Engineer: The target is an ASCH domain-containing protein. Its site combines helices, strands and loops, offering aromatic side chains, polar groups and exposed backbone to a 94-residue minibinder.

Target sequence: MSLLFQPEHVEQIRSGEKTATRRDWSENYNPPRAGTVQMATESLFESDEECECYIRIKDIYEQPLGEMTARDAEREGGYTLEEFRKKWEEINDEWDPDKVVTAVEFEYVGRSRPTKQVSQVE

Starting binder: NYYKFFLALLMGSDREFYRAADYVQKSGDFSNEYVEVGIAKAYLHYLLEEGKISEEEFERLFSDDSAAARYFRERISEKNREAIIKEVKGQLSV

Co-folded model of the target and the binder:
């Protein structure tokens, strides 16, 4: 599974400035699971060989937009709350403080997928 | 309804869904009108891969945003287009 980001946000993920993303996923969408490693992609169909930004999902929760703090907006990519709201409105056409969205918290773990231990005990 | 079946295919395909989001994200235009163009282009890729349009027709429609959107609008109801646009927007990031 992968999460699509703007190129400037991928750089912010690598630097540790971006550690959260908010998505208005439908109830039919399968979110990533906490503890898993995902690709943070800049482009369509980016493969493991092409991807240079991997994240570990730390937490996933639902949050009304109006409950976002200044710290939450900073974690989204160095935004103030006002800047984040404007960007959100550009994508989603409105800002409804009662709208519940999915917040995904993560950390950068490298330019390549961490090596999985393949059990040699079979 | 066949349109509901088509919507299920479009929304059940991670490839085509992400293709639409990628077109929109790269453009920097998040208006409903341009999200619709991105969806239309993903649909054209689907039709080409299924052998339902020629490479010539694909290139003609793909190269002209208005033609792509019109082609999509002629085939999918307004209600279903609005639903697909909402789902694609859910994949976009701030």
């Amino acid at each position: 599974m992968s999460l699509l980001f703007q190129p400037e946000h991928v750089e912010q993920i690598r630097s540790g400035e971006k550690t959260a993303t908010r998505r208005d996923w439908s109830e039919n969408y399968n979110p990533p699971r906490a503890g898993t490693v995902q690709m943070a992609t800049e482009s369509l169909f980016e493969s493991d060989e092409e991807c240079e930004c991997y994240i570990r999902i730390k937490d996933i929760y639902e949050q009304p937009l109006g409950e976002m703090t200044a710290r939450d907006a900073e974690r989204e990519g160095g935004y103030t709350l006002e800047e984040f709201r404007k960007k959100w409105e550009e994508i989603n056409d409105e800002w409804d403080p009662d709208k519940v969205v999915t917040a995904v918290e993560f950390e950068y773990v490298g330019r390549s997928r961490p090596t999985k231990q393949v059990s040699q005990v079979e | 309804n066949y349109y509901k079946f088509f919507l299920a295919l479009l929304m059940g395909s991670d490839r085509e869904f992400y293709r639409a989001a990628d077109y929109v994200q790269k453009s920097g235009d998040f208006s409903n009108e341009y999200v619709e163009v991105g969806i239309a282009k993903a649909y054209l890729h689907y039709l080409l891969e299924e052998g339902k349009i020629s490479e010539e027709e694909f290139e003609r429609l793909f190269s002209d945003d208005s033609a792509a959107a019109r082609y999509f609008r002629e085939r999918i109801s307004e209600k279903n287009r609005e639903a697909i646009i909402k789902e694609v927007k859910g994949q976009l990031s701030v």

Analyst: The structures here are computed rather than measured, so every effect on binding is a prediction too.

Engineer: The first trial is L92F, in the binder's C-terminal tail. How does it fare?

Analyst: L92F ranks better and is carried forward. The leucine rests against target Ile91, whereas the phenylalanine meets target Leu4. Binder Asp22 and Gln25 also gain hydrogen bonds, though a few other contacts go. The larger nonpolar ring probably fits this hydrophobic patch better.

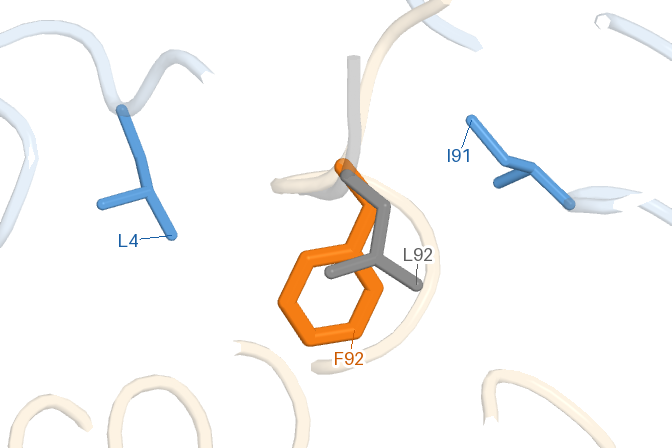
L92F, with the old side chain in gray, the new one in orange, and target Leu4 and Ile91 in blue. Here and below, any dashes link polar atoms that lie close in one sampled model; the text counts only contacts that most of the models share.

Engineer: What about S13D, in a binder loop?

Analyst: The modelled interaction gets weaker with S13D, so serine stays. It has no steady contact with the target and the mutant has no reliable placement, which leaves the loss unexplained.

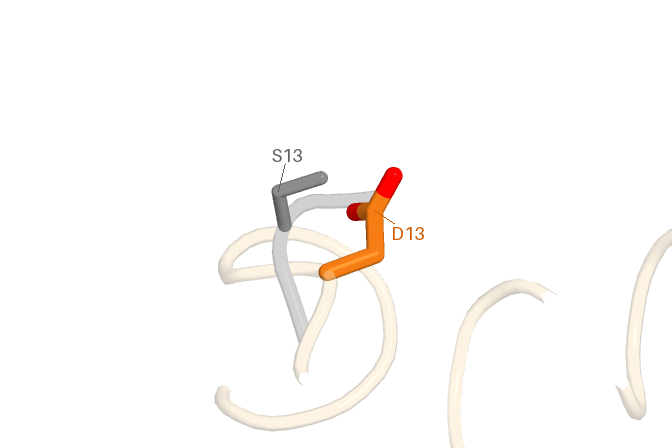
S13D, with no target residue near enough to draw.

Engineer: And K89Q, in the binder's sixth helix?

Analyst: K89Q ranks far worse. The lysine forms a salt bridge with target Asp93, which neutral glutamine cannot reproduce. Losing that charge pair is a likely cause, although the mutant complex is too uncertain to inspect.

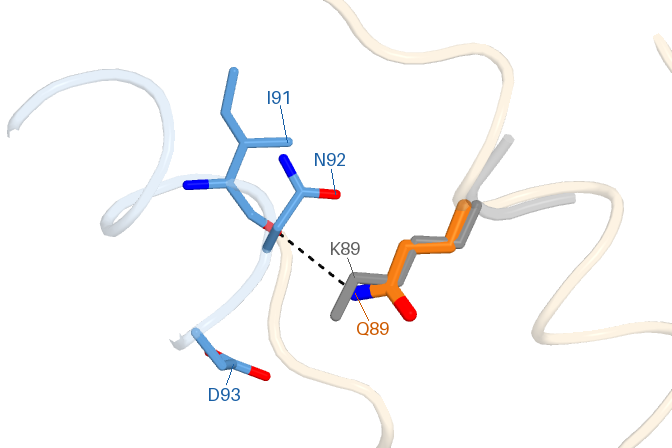
K89Q beside target Ile91, Asn92 and Asp93.

Engineer: What does S93W do in the tail?

Analyst: It is expected to reduce affinity sharply. The serine lies against target Arg23 while its backbone hydrogen-bonds to target Gln6. No dependable arrangement emerges with tryptophan, perhaps because its double ring cannot fit where the tail runs so close.

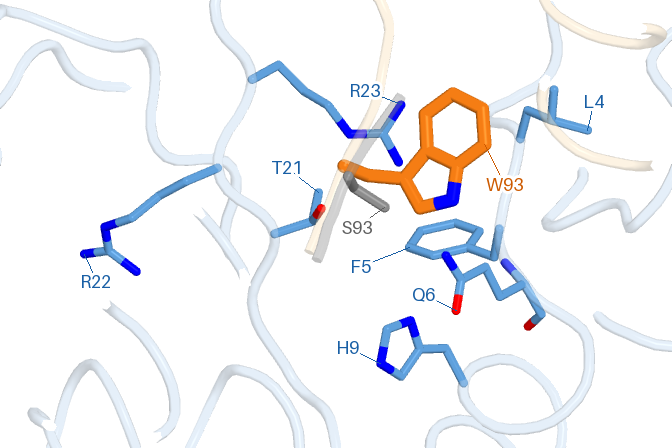
S93W among target residues including Gln6, His9 and Arg23.

Engineer: How does G90V, in the sixth helix, compare?

Analyst: G90V ranks worse. The glycine's backbone hydrogen bond to target Trp25 gives way to valine packing against that residue, and binder Glu87 loses its bond to target Ser26. The added nonpolar contact apparently does not repay the disturbance.

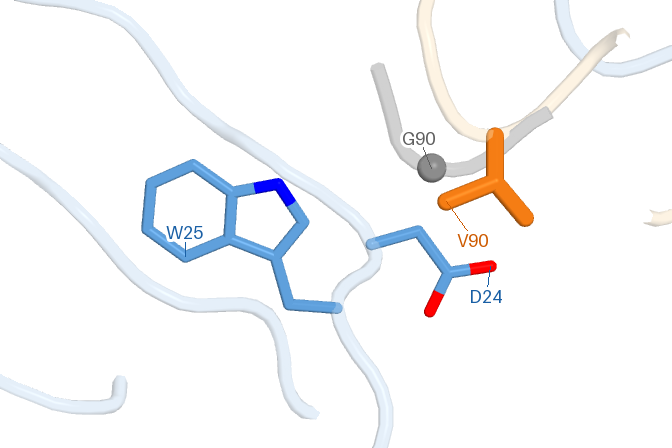
G90V next to target Asp24 and Trp25.

Engineer: And K86T, a turn earlier?

Analyst: K86T weakens the modelled interaction. The lysine only grazes target Asp24 and Ser26, and threonine makes no lasting contact. A long, positive side chain may offer some attraction to that aspartate, but the evidence is thin.

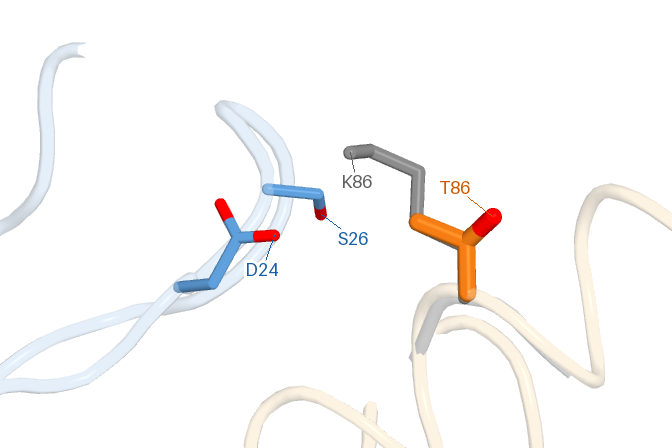
K86T near target Asp24 and Ser26.

Engineer: Back in the tail, what happens with F92D?

Analyst: F92D ranks far worse than the best design so far. It removes the ring that touches target Leu4, and the binder can no longer be placed with confidence. A carboxylate is presumably costly to strip of water against a nonpolar surface.

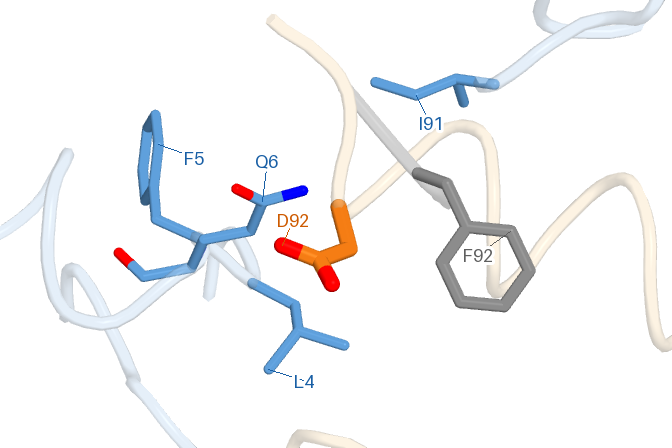
F92D with target Leu4, Phe5, Gln6 and Ile91.

Engineer: And F92Y at the same position?

Analyst: The modelled interaction gets much weaker. Tyrosine adds just a hydroxyl to the ring facing target Leu4, yet no trustworthy complex results. Since leucine and phenylalanine are both accommodated, this spot seems to need a fully nonpolar side chain.

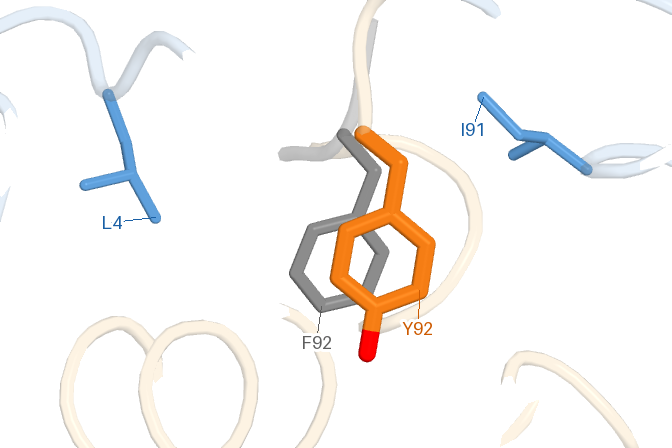
F92Y beside target Leu4 and Ile91.

Engineer: What about V94I, at the binder's C-terminus?

Analyst: A large drop in affinity is expected. The valine nestles among target Tyr79, Phe84, Lys87 and Trp88, with its backbone bonded to target His9. Isoleucine's extra carbon may overfill that pocket, though there is no reliable mutant structure to confirm it.

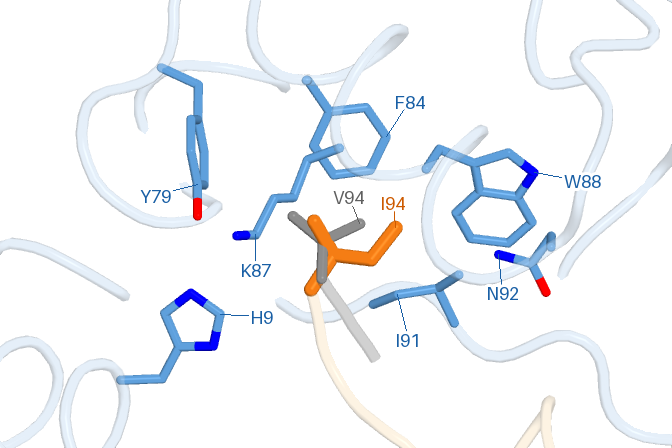
V94I with target residues including Tyr79, Phe84, Lys87 and Trp88.

Engineer: How does Y43F fare, in the binder's third helix?

Analyst: Y43F ranks better and joins L92F in the best design so far. Neither ring steadily touches the target. Elsewhere, binder Gln25 and Phe30 gain contact with target Gln6, binder Ser93 shifts from target Arg23 to Phe5, and binder Val94 loses its packing against target Tyr79. Removing the hydroxyl may act indirectly, through the binder's own fold.

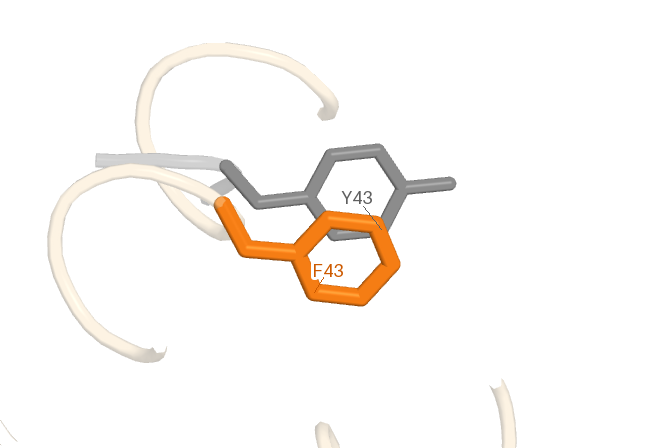
Y43F, with no target residue close enough to show.

Engineer: And Q25N, in the binder's second helix?

Analyst: Q25N strengthens the modelled interaction and is kept. Asparagine retains the contact with target Leu4 and the hydrogen bonds to the backbone of target Phe5 and Glu42, but no longer touches target Gln6. Binder Asp22 now packs against target Leu44 instead of Phe45. The shorter amide may make the same bonds with less flexibility to lose.

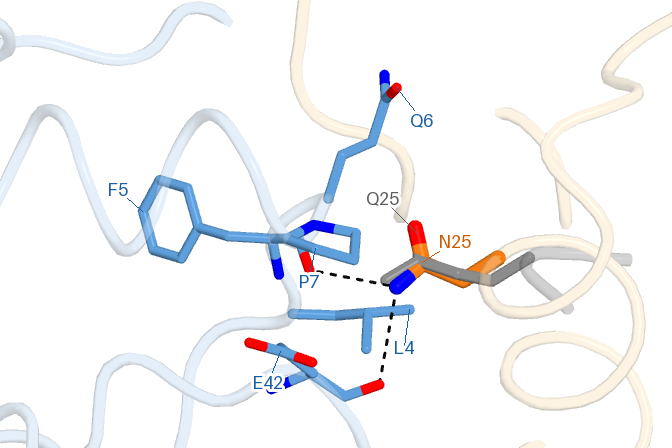
Q25N with target residues including Leu4, Phe5, Gln6 and Glu42.

Engineer: What does D22Y do on that helix?

Analyst: D22Y ranks far worse. The aspartate sits against target Ser43 and Leu44, hydrogen-bonding to the serine and to the leucine's backbone. A bulky ring probably cannot reproduce this close polar fit, and the mutant's position on the target is unresolved.

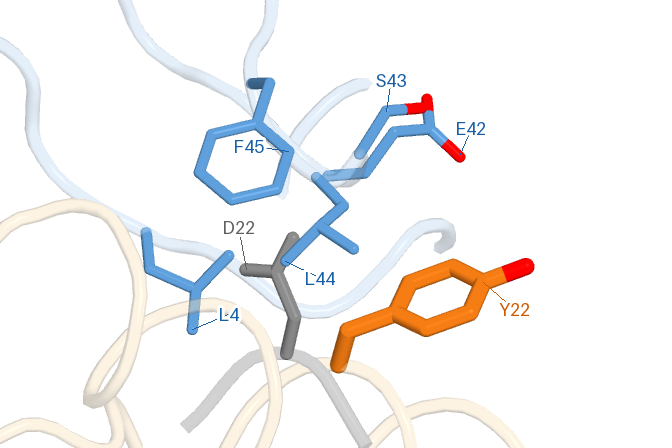
D22Y near target residues including Ser43, Leu44 and Phe45.

Engineer: What about N25V?

Analyst: With N25V, the modelled interaction gets much weaker. Valine still touches target Leu4, but has no amide to bond with the backbone of target Phe5 and Glu42. Glutamine and asparagine both make those bonds, suggesting that packing alone is insufficient here.

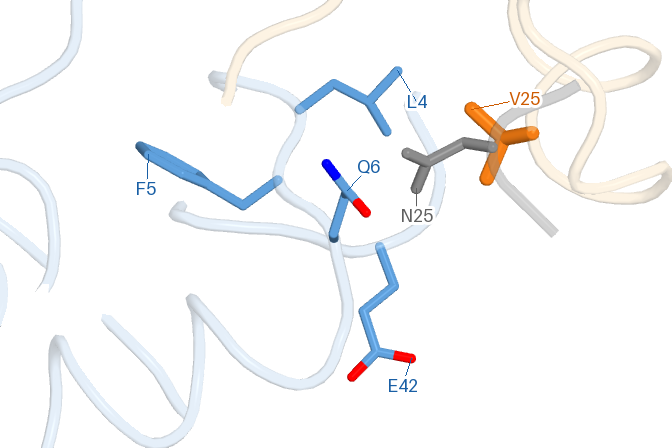
N25V with target Leu4, Phe5, Gln6 and Glu42.

Engineer: How does D22T compare?

Analyst: It ranks worse. Threonine keeps the hydrogen bond to the backbone of target Leu44 and touches target Ser43 and Phe45, but the bond to Ser43 disappears. Its single hydroxyl seems only a partial substitute for the carboxylate.

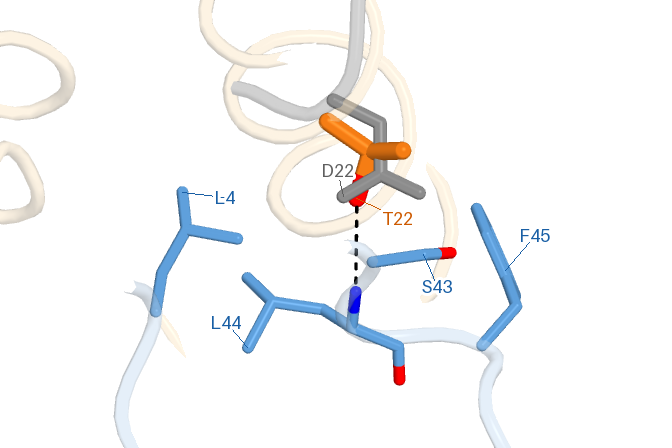
D22T beside target Leu4, Ser43, Leu44 and Phe45.

Engineer: And Q91W, at the end of the binder's sixth helix?

Analyst: Q91W ranks about the same, so glutamine stays. Both residues touch target Tyr29 and bond through their backbone to target Arg23. Tryptophan also reaches target Trp25 and Leu44, while binder Gly90 switches its hydrogen bond from target Trp25 to Asp24. The extra packing brings no clear predicted gain.

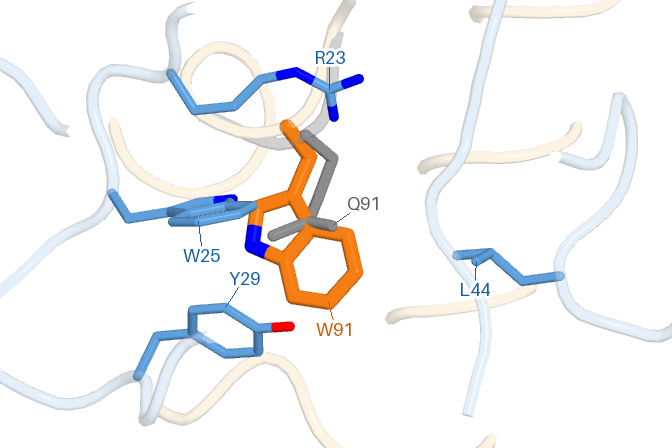
Q91W among target Arg23, Trp25, Tyr29 and Leu44.

Engineer: What is the outcome of D22Q?

Analyst: D22Q is expected to reduce affinity greatly. Glutamine lies against target Ser43 and Phe45 but makes neither of the aspartate's hydrogen bonds, and binder Tyr18 loses contact with that phenylalanine. Together with threonine and tyrosine, this suggests the target loop needs a short side chain making both bonds.

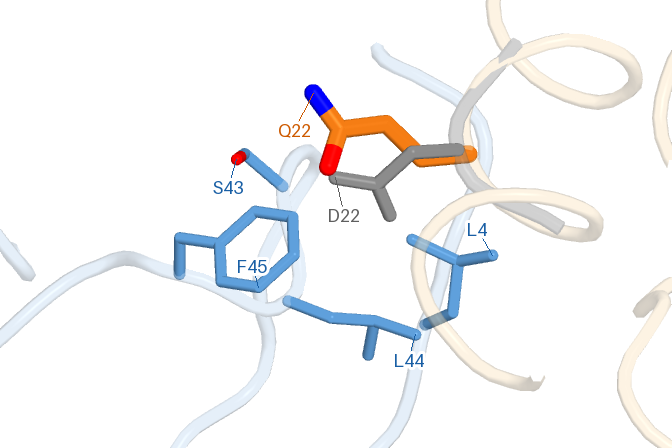
D22Q with target Leu4, Ser43, Leu44 and Phe45.

Engineer: What about F30L, in a binder loop?

Analyst: F30L ranks far worse. Phenylalanine spans target Gln6 and Ile91, while leucine reaches only the latter. Binder Ser93 also loses its contact with target Phe5 and its backbone's bond to target Gln6, so the broad ring may help seat the tail.

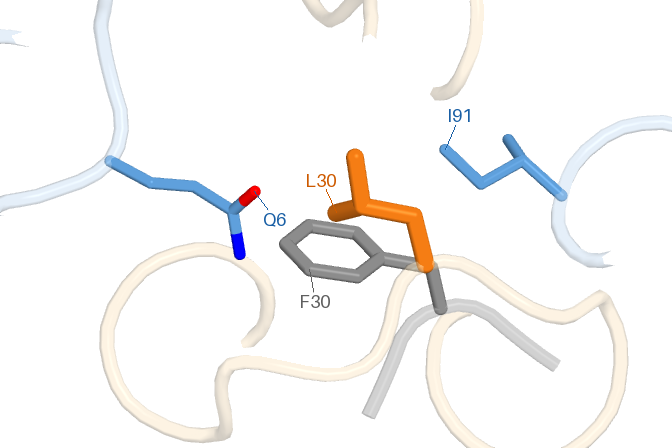
F30L beside target Gln6 and Ile91.

Engineer: How does Q91Y fare?

Analyst: The modelled interaction becomes far weaker. Tyrosine keeps the glutamine's contacts and adds target Trp25, but binder Ser93 loses its packing against target Phe5 and its bonds to target His9 and the Gln6 backbone. As tryptophan is tolerated, a displaced tail is a likelier cause than size alone.

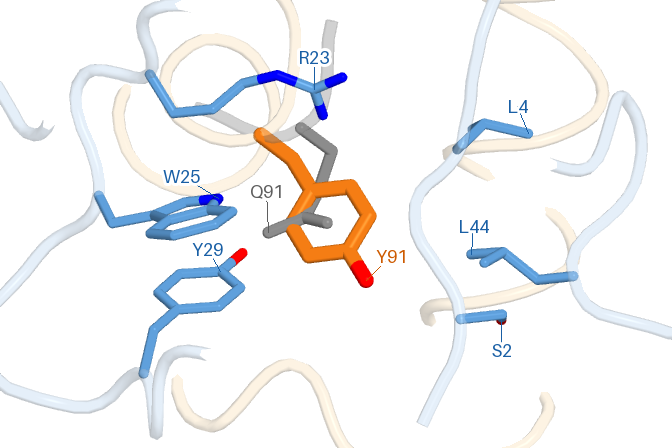
Q91Y with target residues including Arg23, Trp25 and Tyr29.

Engineer: And G90Q?

Analyst: G90Q ranks worse. Glutamine keeps the backbone bond to target Trp25, packs against it and adds hydrogen bonds to target Ser26. However, binder Glu87 loses its own bond to that serine, as it does with G90V. Both mutations suggest that a side chain here disturbs neighbouring contacts.

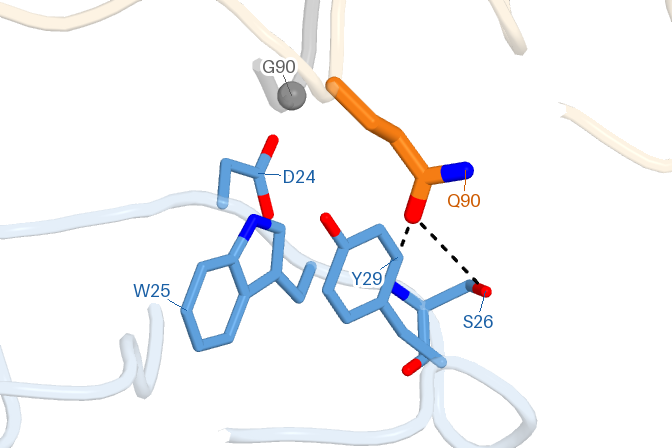
G90Q near target Asp24, Trp25, Ser26 and Tyr29.

Engineer: Which design is best overall?

Analyst: The one carrying L92F, Y43F and Q25N, which ranks far better than the start and has a confidently predicted interface.

Its sequence: NYYKFFLALLMGSDREFYRAADYVNKSGDFSNEYVEVGIAKAFLHYLLEEGKISEEEFERLFSDDSAAARYFRERISEKNREAIIKEVKGQFSV

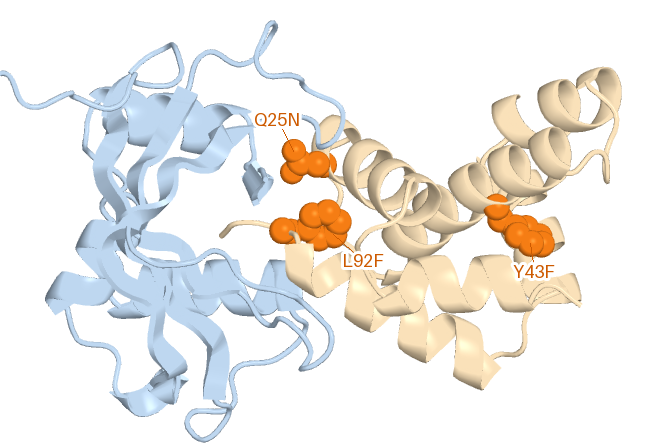
The whole final complex, with the target pale blue, the binder pale orange and the side chains changed by L92F, Y43F and Q25N as orange spheres.

Engineer: What does this target want from a binder?

Analyst: On the binder's second helix, the predictions favor short polar side chains: Asp22 for target Ser43 and the Leu44 backbone, and Asn25 for the backbone of target Phe5 and Glu42. They favor phenylalanine at binder positions 30 and 92, together covering target Leu4, Gln6 and Ile91, and at position 43, away from direct contact.

Toward the binder's C-terminus, they favor Lys86, Lys89 opposite target Asp93, Gly90 beside target Trp25, a small Ser93, and Val94 in the largely aromatic pocket. Binder position 91 accepts glutamine or tryptophan, but not tyrosine.

They argue against polar groups at binder position 92, added bulk at 22, 90, 93 or 94, and giving up well-placed hydrogen bonds for nonpolar contact.